Scientist: How can a nanobody grip a site made mostly of β-strands, where small polar side chains and acids surround a few hydrophobic ones? The target is a DUF4402 domain-containing protein from Alphaproteobacteria.

Target sequence: MNKMFAGAIVLASFAAATSANAQSADAGAGAKIIAPLEISNVTDLYFGTIAPSTSVADNVVVLADGSRKCGPALTCLTADHTAAAFAVTGEADAFYTISLPKEIKIVNENGIEMRVADFNGSKASGQLLSGEDSFTVGGTLDVGVRQEAGKYAGSFTVAVEYQ

Starting nanobody, numbered sequentially rather than by an antibody scheme: QVQLQESGGGLVQAGGSLRLSCAASGSISRFNVMGWYRQAPGKEREFVAGILPGGLTLYADSVKGRFTISRDNDTVYLQMNSLKPEDTAVYYCAAAVRLNRYSPEDIAYWGQGTQVTVSS

Structure prediction before any mutation:
Amino acid sequence: MNKMFAGAIVLASFAAATSANAQSADAGAGAKIIAPLEISNVTDLYFGTIAPSTSVADNVVVLADGSRKCGPALTCLTADHTAAAFAVTGEADAFYTISLPKEIKIVNENGIEMRVADFNGSKASGQLLSGEDSFTVGGTLDVGVRQEAGKYAGSFTVAVEYQ
Amino acid sequence: QVQLQESGGGLVQAGGSLRLSCAASGSISRFNVMGWYRQAPGKEREFVAGILPGGLTLYADSVKGRFTISRDNDTVYLQMNSLKPEDTAVYYCAAAVRLNRYSPEDIAYWGQGTQVTVSS
């Protein structure tokens, strides 16, 4: 007389936690974040007040040290000229480079232009000692024969980047 | 609020020296220039010297080679050598974010001023 044991075989299916013979390894991940490089204009490049020649073109140079050299054909009035000055902030002790344009135009209220070129910085590169630095920029203004009167204005771009 | 306090003014003979100091209180980190202006009687206030973060210095032509601006933390100094009677003025400490042709109108904060008198 066959008595079936309904063994509820608990299949403890030993879900043999097949601790999966998967192979694994850890890898590190990391990054270094540095302070953003920032530049602020403190003062503009200004060539001052100039009377043109009636017969000869000439130029005005503002040096990075803030001094002005006026072409002998021009009359440069009282020293109201300035070199441009910039403040830089960023990662302490990091080095950076300075990029200057080759030339720009400045324009009076009537659309008459003058060329500004030969931009020259007090330095070509700098170091952010304690996260700070500063520099100046000079340039050369070309003044035409009988240059039209007026207030001339324009802008030039100074770029900085980490080395 | 920022306050600027000058000291070191006085009477000196022509050819002599003085050292001005300007102590700042409050947060000055937002300013890109600190410096000195002066005003002689009957004249407009004029730029003398400025110093930027990182140590760049700016000078009026009339004082180049005679005056030296410097900074130590929140104190700005003006060393004045080879003084002339024309240097007689009230000297003001100043702070600004930006200077358009060194205009006094760009100054955010002024000190009270200190008198410098140079006798001939």

Colleague: It has to cover the nonpolar surface while giving partners to the polar groups it buries. Every structure and outcome here is computed, and none has been checked by experiment.

Scientist: What does the swap N32L do in the binder's CDR1?

Colleague: The prediction is essentially level, so we keep the starting design. Leucine rests against target V42 and A87 just as asparagine does, and its more hydrophobic side chain brings no evident gain.

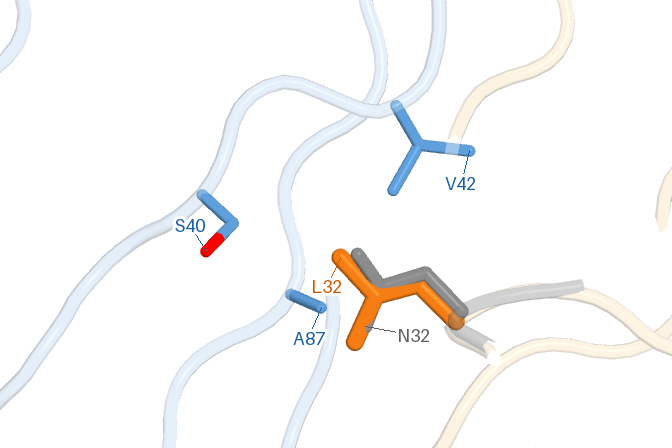
N32L beside target S40, V42 and A87, with the old side chain gray, the new one orange and the target's residues blue. Here and below, any dashes link polar atoms that lie close in one sampled model; some don't hold up in repeat predictions, and the text doesn't count them.

Scientist: What about P53I in CDR2, with R101P and I107V in CDR3?

Colleague: That step comes out ahead in the prediction and becomes the current lead. I53 trades proline's contact with target E132 for the nonpolar A87, keeping its backbone hydrogen bond to S134. P101 gives up arginine's bond to target Y46 and meets T43, while binder Y102 shifts toward target A79 and D80. Position 107 has no lasting contact either way. The swaps arrive together, so none gets individual credit.

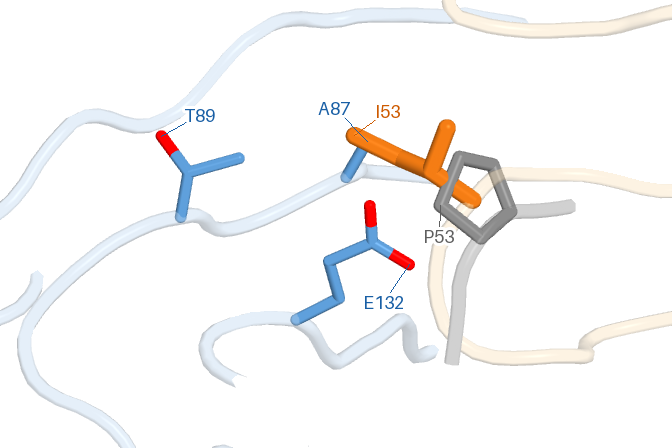
P53I with target A87, T89 and E132.

Scientist: And L99R in CDR3?

Colleague: It is predicted to bind much more weakly. Either residue makes backbone hydrogen bonds with target V42 and T43. Nearby, binder Y102 loses its bond to target A79, but other contacts form, so the contacts don't explain a drop this large.

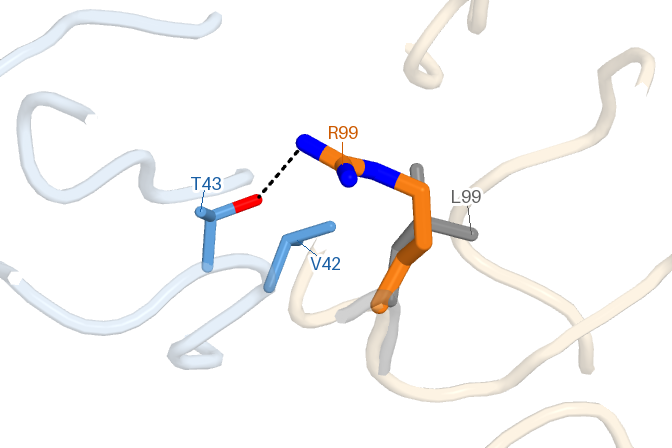
L99R near target V42 and T43.

Scientist: Suppose CDR2 takes G54V and G55S.

Colleague: The calculation strongly disfavors the pair. The glycines only graze the target around S134. V54 presses against target E132, D133 and S134, S55 makes no stable contact, and binder I53 loses its backbone bond to S134. Glycine allows backbone angles that other residues resist, so the swaps may distort this turn.

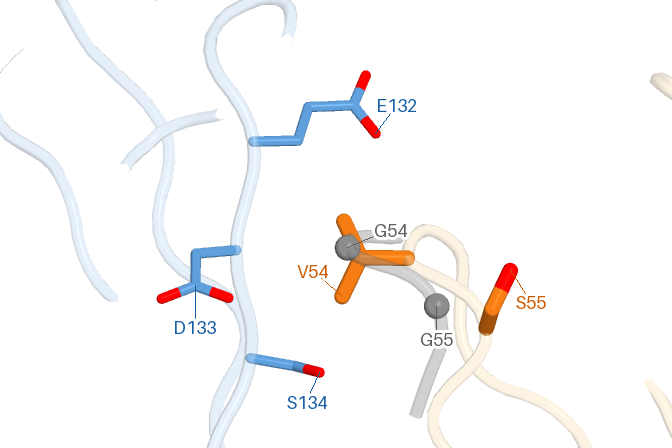
G54V and G55S alongside target E132, D133 and S134.

Scientist: How does N32L fare with Y102G in CDR3?

Colleague: This scores above the current lead and replaces it. L32 touches target V42, though not A87 in this model. G102 drops tyrosine's bonds to the backbone of target A79 and H81, while binder N100 gains a bond to the backbone of target D44. Removing the ring may let CDR3 settle differently. N32L alone changed little earlier, which points toward Y102G or the combination without proving either.

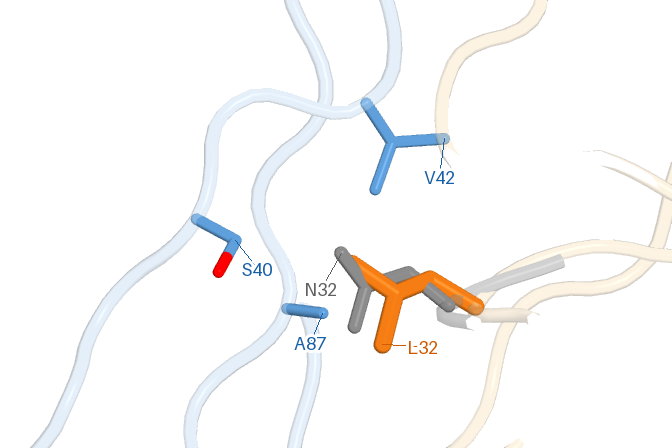
N32L next to target S40, V42 and A87.

Scientist: What happens with L56V in CDR2?

Colleague: It is predicted to bind more tightly, and we carry it forward. Valine keeps leucine's contacts with target S134, F135 and T136, and the backbones of binder G54 and G55 now bond to S134 too. The shorter side chain probably lets the turn sit closer to that strand.

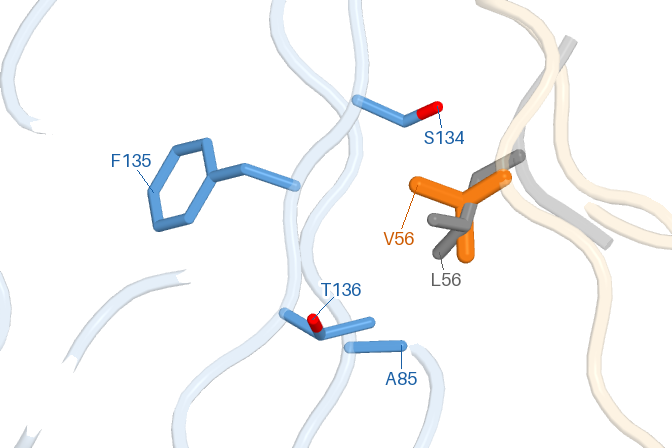
L56V with target A85, S134, F135 and T136.

Scientist: And G54R, in the same loop?

Colleague: It falls far behind in the prediction. Arginine reaches target L129, S130, E132 and D133, but binder positions 54, 55 and 56 lose their backbone bonds to target S134. Reaching those acids apparently cannot repay unseating the turn.

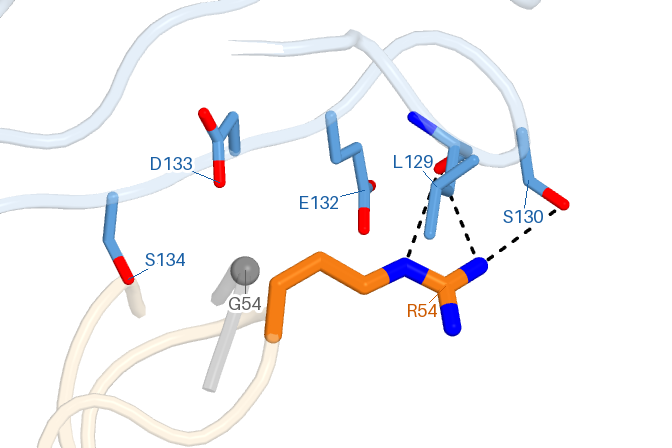
G54R among target L129, S130, E132, D133 and S134.

Scientist: What about R98F and P101D in CDR3?

Colleague: Together they are computed to be highly unfavorable. R98 hydrogen-bonds to target N41 and forms a salt bridge with D44, whereas phenylalanine keeps only the contact with V42. D101 loses proline's contact with target T82, and binder N100 lets go of D44. Removing a positive charge and adding a negative one plausibly suits this acidic patch poorly.

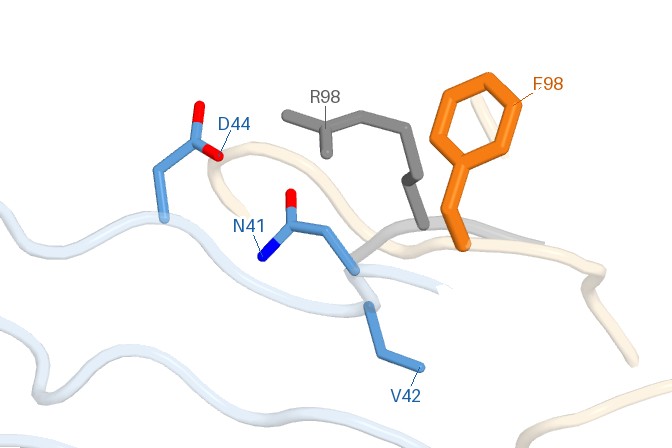
R98F beside target N41, V42 and D44.

Scientist: How do L52I and G54R do together in CDR2?

Colleague: They score far below the current lead. L52 spans target V42, A85, F86 and S134, but isoleucine, branching nearer the backbone, reaches only V42. R54 again exchanges the S134 bond for contacts around target E132. Since G54R alone is strongly disfavored, isoleucine's share is unclear.

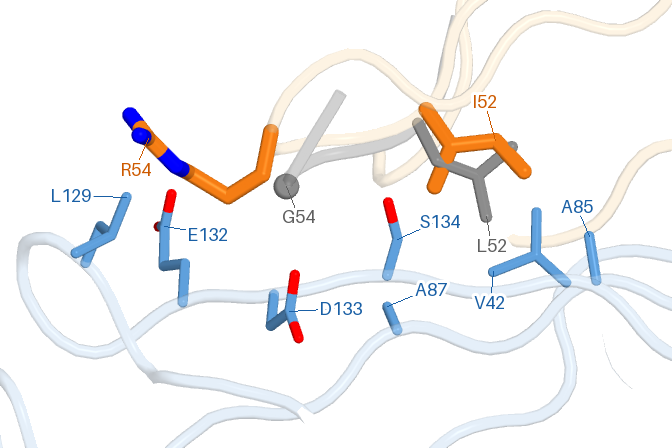
L52I and G54R with target V42, A85, A87, L129 and E132 to S134.

Scientist: And I53Y in CDR2?

Colleague: The calculation disfavors it. In the current lead, I53 touches target A87 and E132 and bonds through its backbone to S134. Tyrosine keeps only E132, and binder L32 loses the contact with A87 that it has by now regained. The ring seems too bulky here.

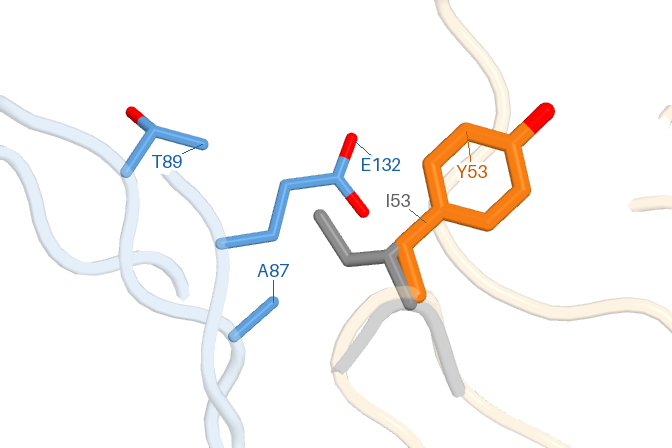
I53Y near target A87, T89 and E132.

Scientist: What follows from V33P in CDR1 with I53V in CDR2?

Colleague: That step comes out far behind in the prediction. The variant cannot be placed reliably on the target, so its contacts are unknown. V33 normally lies against target V42, and I53 against A87 and E132. Proline might distort the backbone, or valine might be too short.

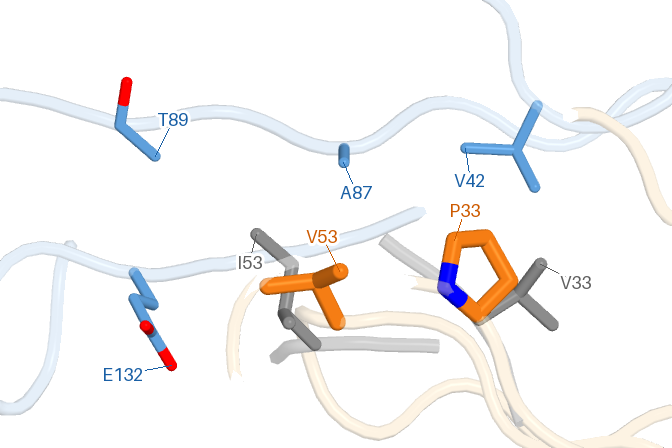
I53V and V33P laid onto the earlier design's pose, with target V42, A87, T89 and E132.

Scientist: What about R98K and P101L in CDR3?

Colleague: The pair is predicted to bind more weakly. Lysine keeps the salt bridge to target D44 and a bond to N41, but not the one to N41's backbone. L101 adds a contact with target T43, yet binder L99 loses its bond to T43 and binder N100 leaves D44. Arginine's broader bonding group or proline's rigidity may be what is missing.

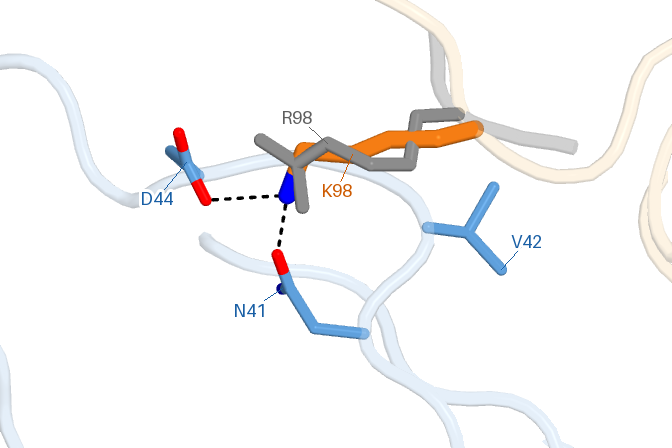
R98K with target N41, V42 and D44.

Scientist: And V56Y in CDR2?

Colleague: It scores below the current lead. Tyrosine keeps the backbone bond to target S134 and the contact with T136, and reaches A85, but no longer lies along S134 and F135. As with leucine, a larger side chain appears to fit this strand less well than valine.

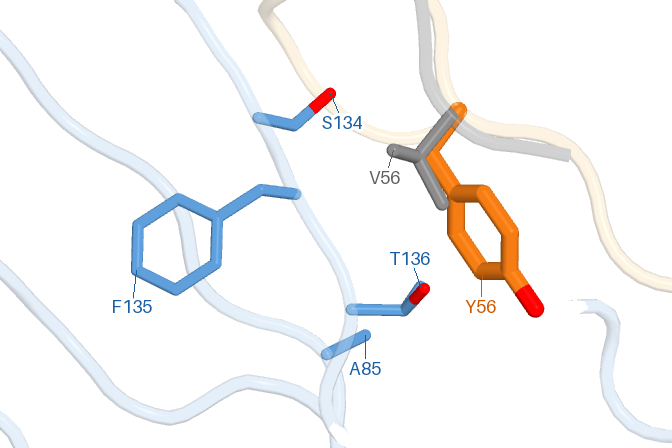
V56Y beside target A85, S134, F135 and T136.

Scientist: Suppose V56I in CDR2 joins R98H and N100A in CDR3.

Colleague: That is heavily disfavored by the calculation. I56 retains valine's contacts. H98 bonds to the backbone of target N41 and V42 but makes no salt bridge, and A100 lacks asparagine's bond to target D44. Losing hold of D44 is a likely cause, though no swap is isolated.

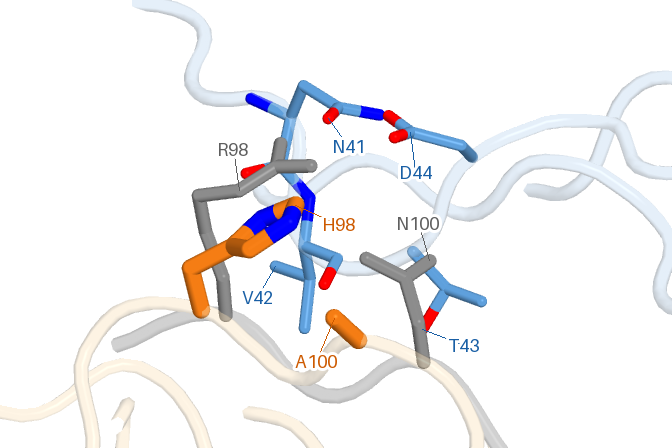
R98H and N100A along target N41, V42, T43 and D44.

Scientist: What does V33Y do in CDR1?

Colleague: Predicted binding is much weaker. Tyrosine still touches target V42, while binder R98 loses its bond to the backbone of target N41. The ring may crowd CDR3, although that small change hardly explains the whole drop.

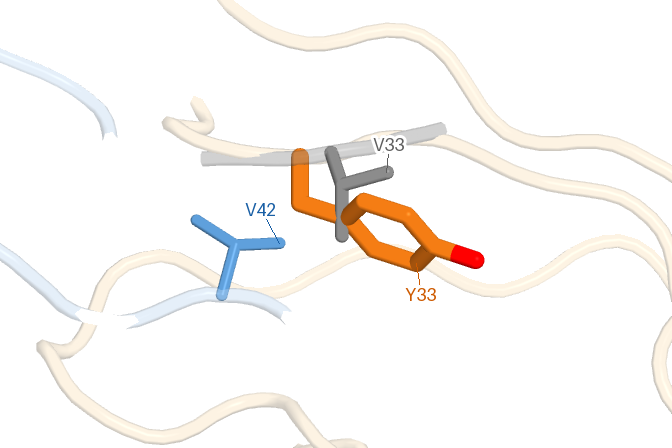
V33Y next to target V42.

Scientist: How about L52Y in CDR2, with R98T and N100T in CDR3?

Colleague: The combination is computed to be very unfavorable. Y52 gains a hydrogen bond to target T43 but loses F86 and S134, and binder G54 and G55 lose their S134 bonds. T98 keeps only target V42, and T100 has no persistent contact. Both loops give up polar anchors, so either could be responsible.

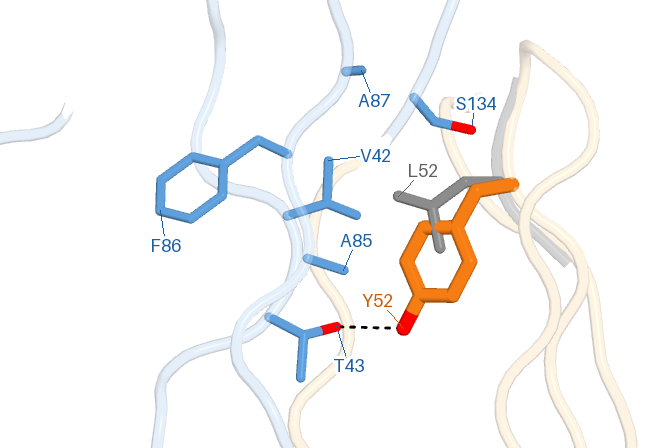
L52Y among target V42, T43, A85, F86, A87 and S134.

Scientist: And L52M with R98T?

Colleague: They come out behind in the prediction. Methionine keeps target V42 and A85 but misses F86 and S134, and threonine again cannot reach N41 or D44. The penalty is milder than in the previous step, perhaps because binder N100 and the CDR2 turn keep their bonds.

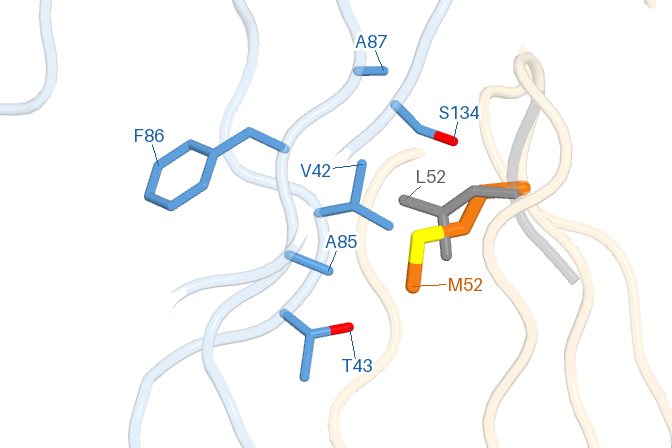
L52M with target V42, T43, A85, F86, A87 and S134.

Scientist: Which design is best overall?

Colleague: The one carrying N32L, P53I, L56V, R101P, Y102G and I107V. It is predicted to bind much more tightly than the start, with a confidently modelled interface.

Final sequence: QVQLQESGGGLVQAGGSLRLSCAASGSISRFLVMGWYRQAPGKEREFVAGILIGGVTLYADSVKGRFTISRDNDTVYLQMNSLKPEDTAVYYCAAAVRLNPGSPEDVAYWGQGTQVTVSS

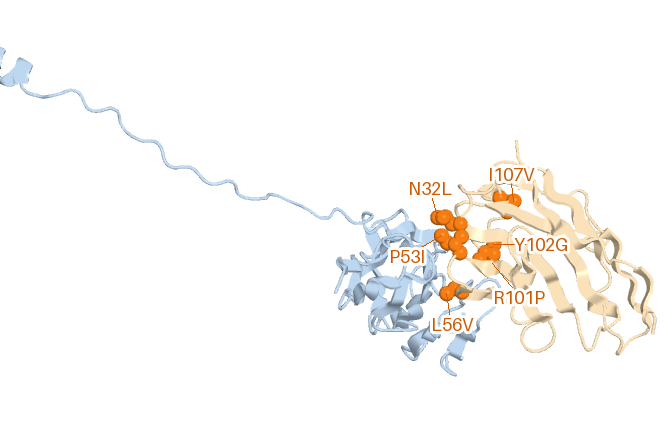
The whole final complex, target pale blue and binder pale orange, with side chains that differ from the start as orange spheres.

Scientist: So what does this target want from a binder?

Colleague: The predictions favor aliphatic side chains over target V42, A85 and A87, supplied by binder L32, V33, L52 and I53, although asparagine does about as well at 32. They favor a close CDR2 turn, with G54, G55 and a compact V56 offering backbone bonds to target S134. In CDR3, they favor R98 for target N41 and D44, L99 along V42 and T43, and N100 at D44, followed by P101 and G102, though the evidence for positions 98 and 100 to 102 comes from combined swaps. They disfavor tyrosine at 33, 53 or 56, arginine at 54 or 99, and combinations that sacrifice the hold on target S134 or D44.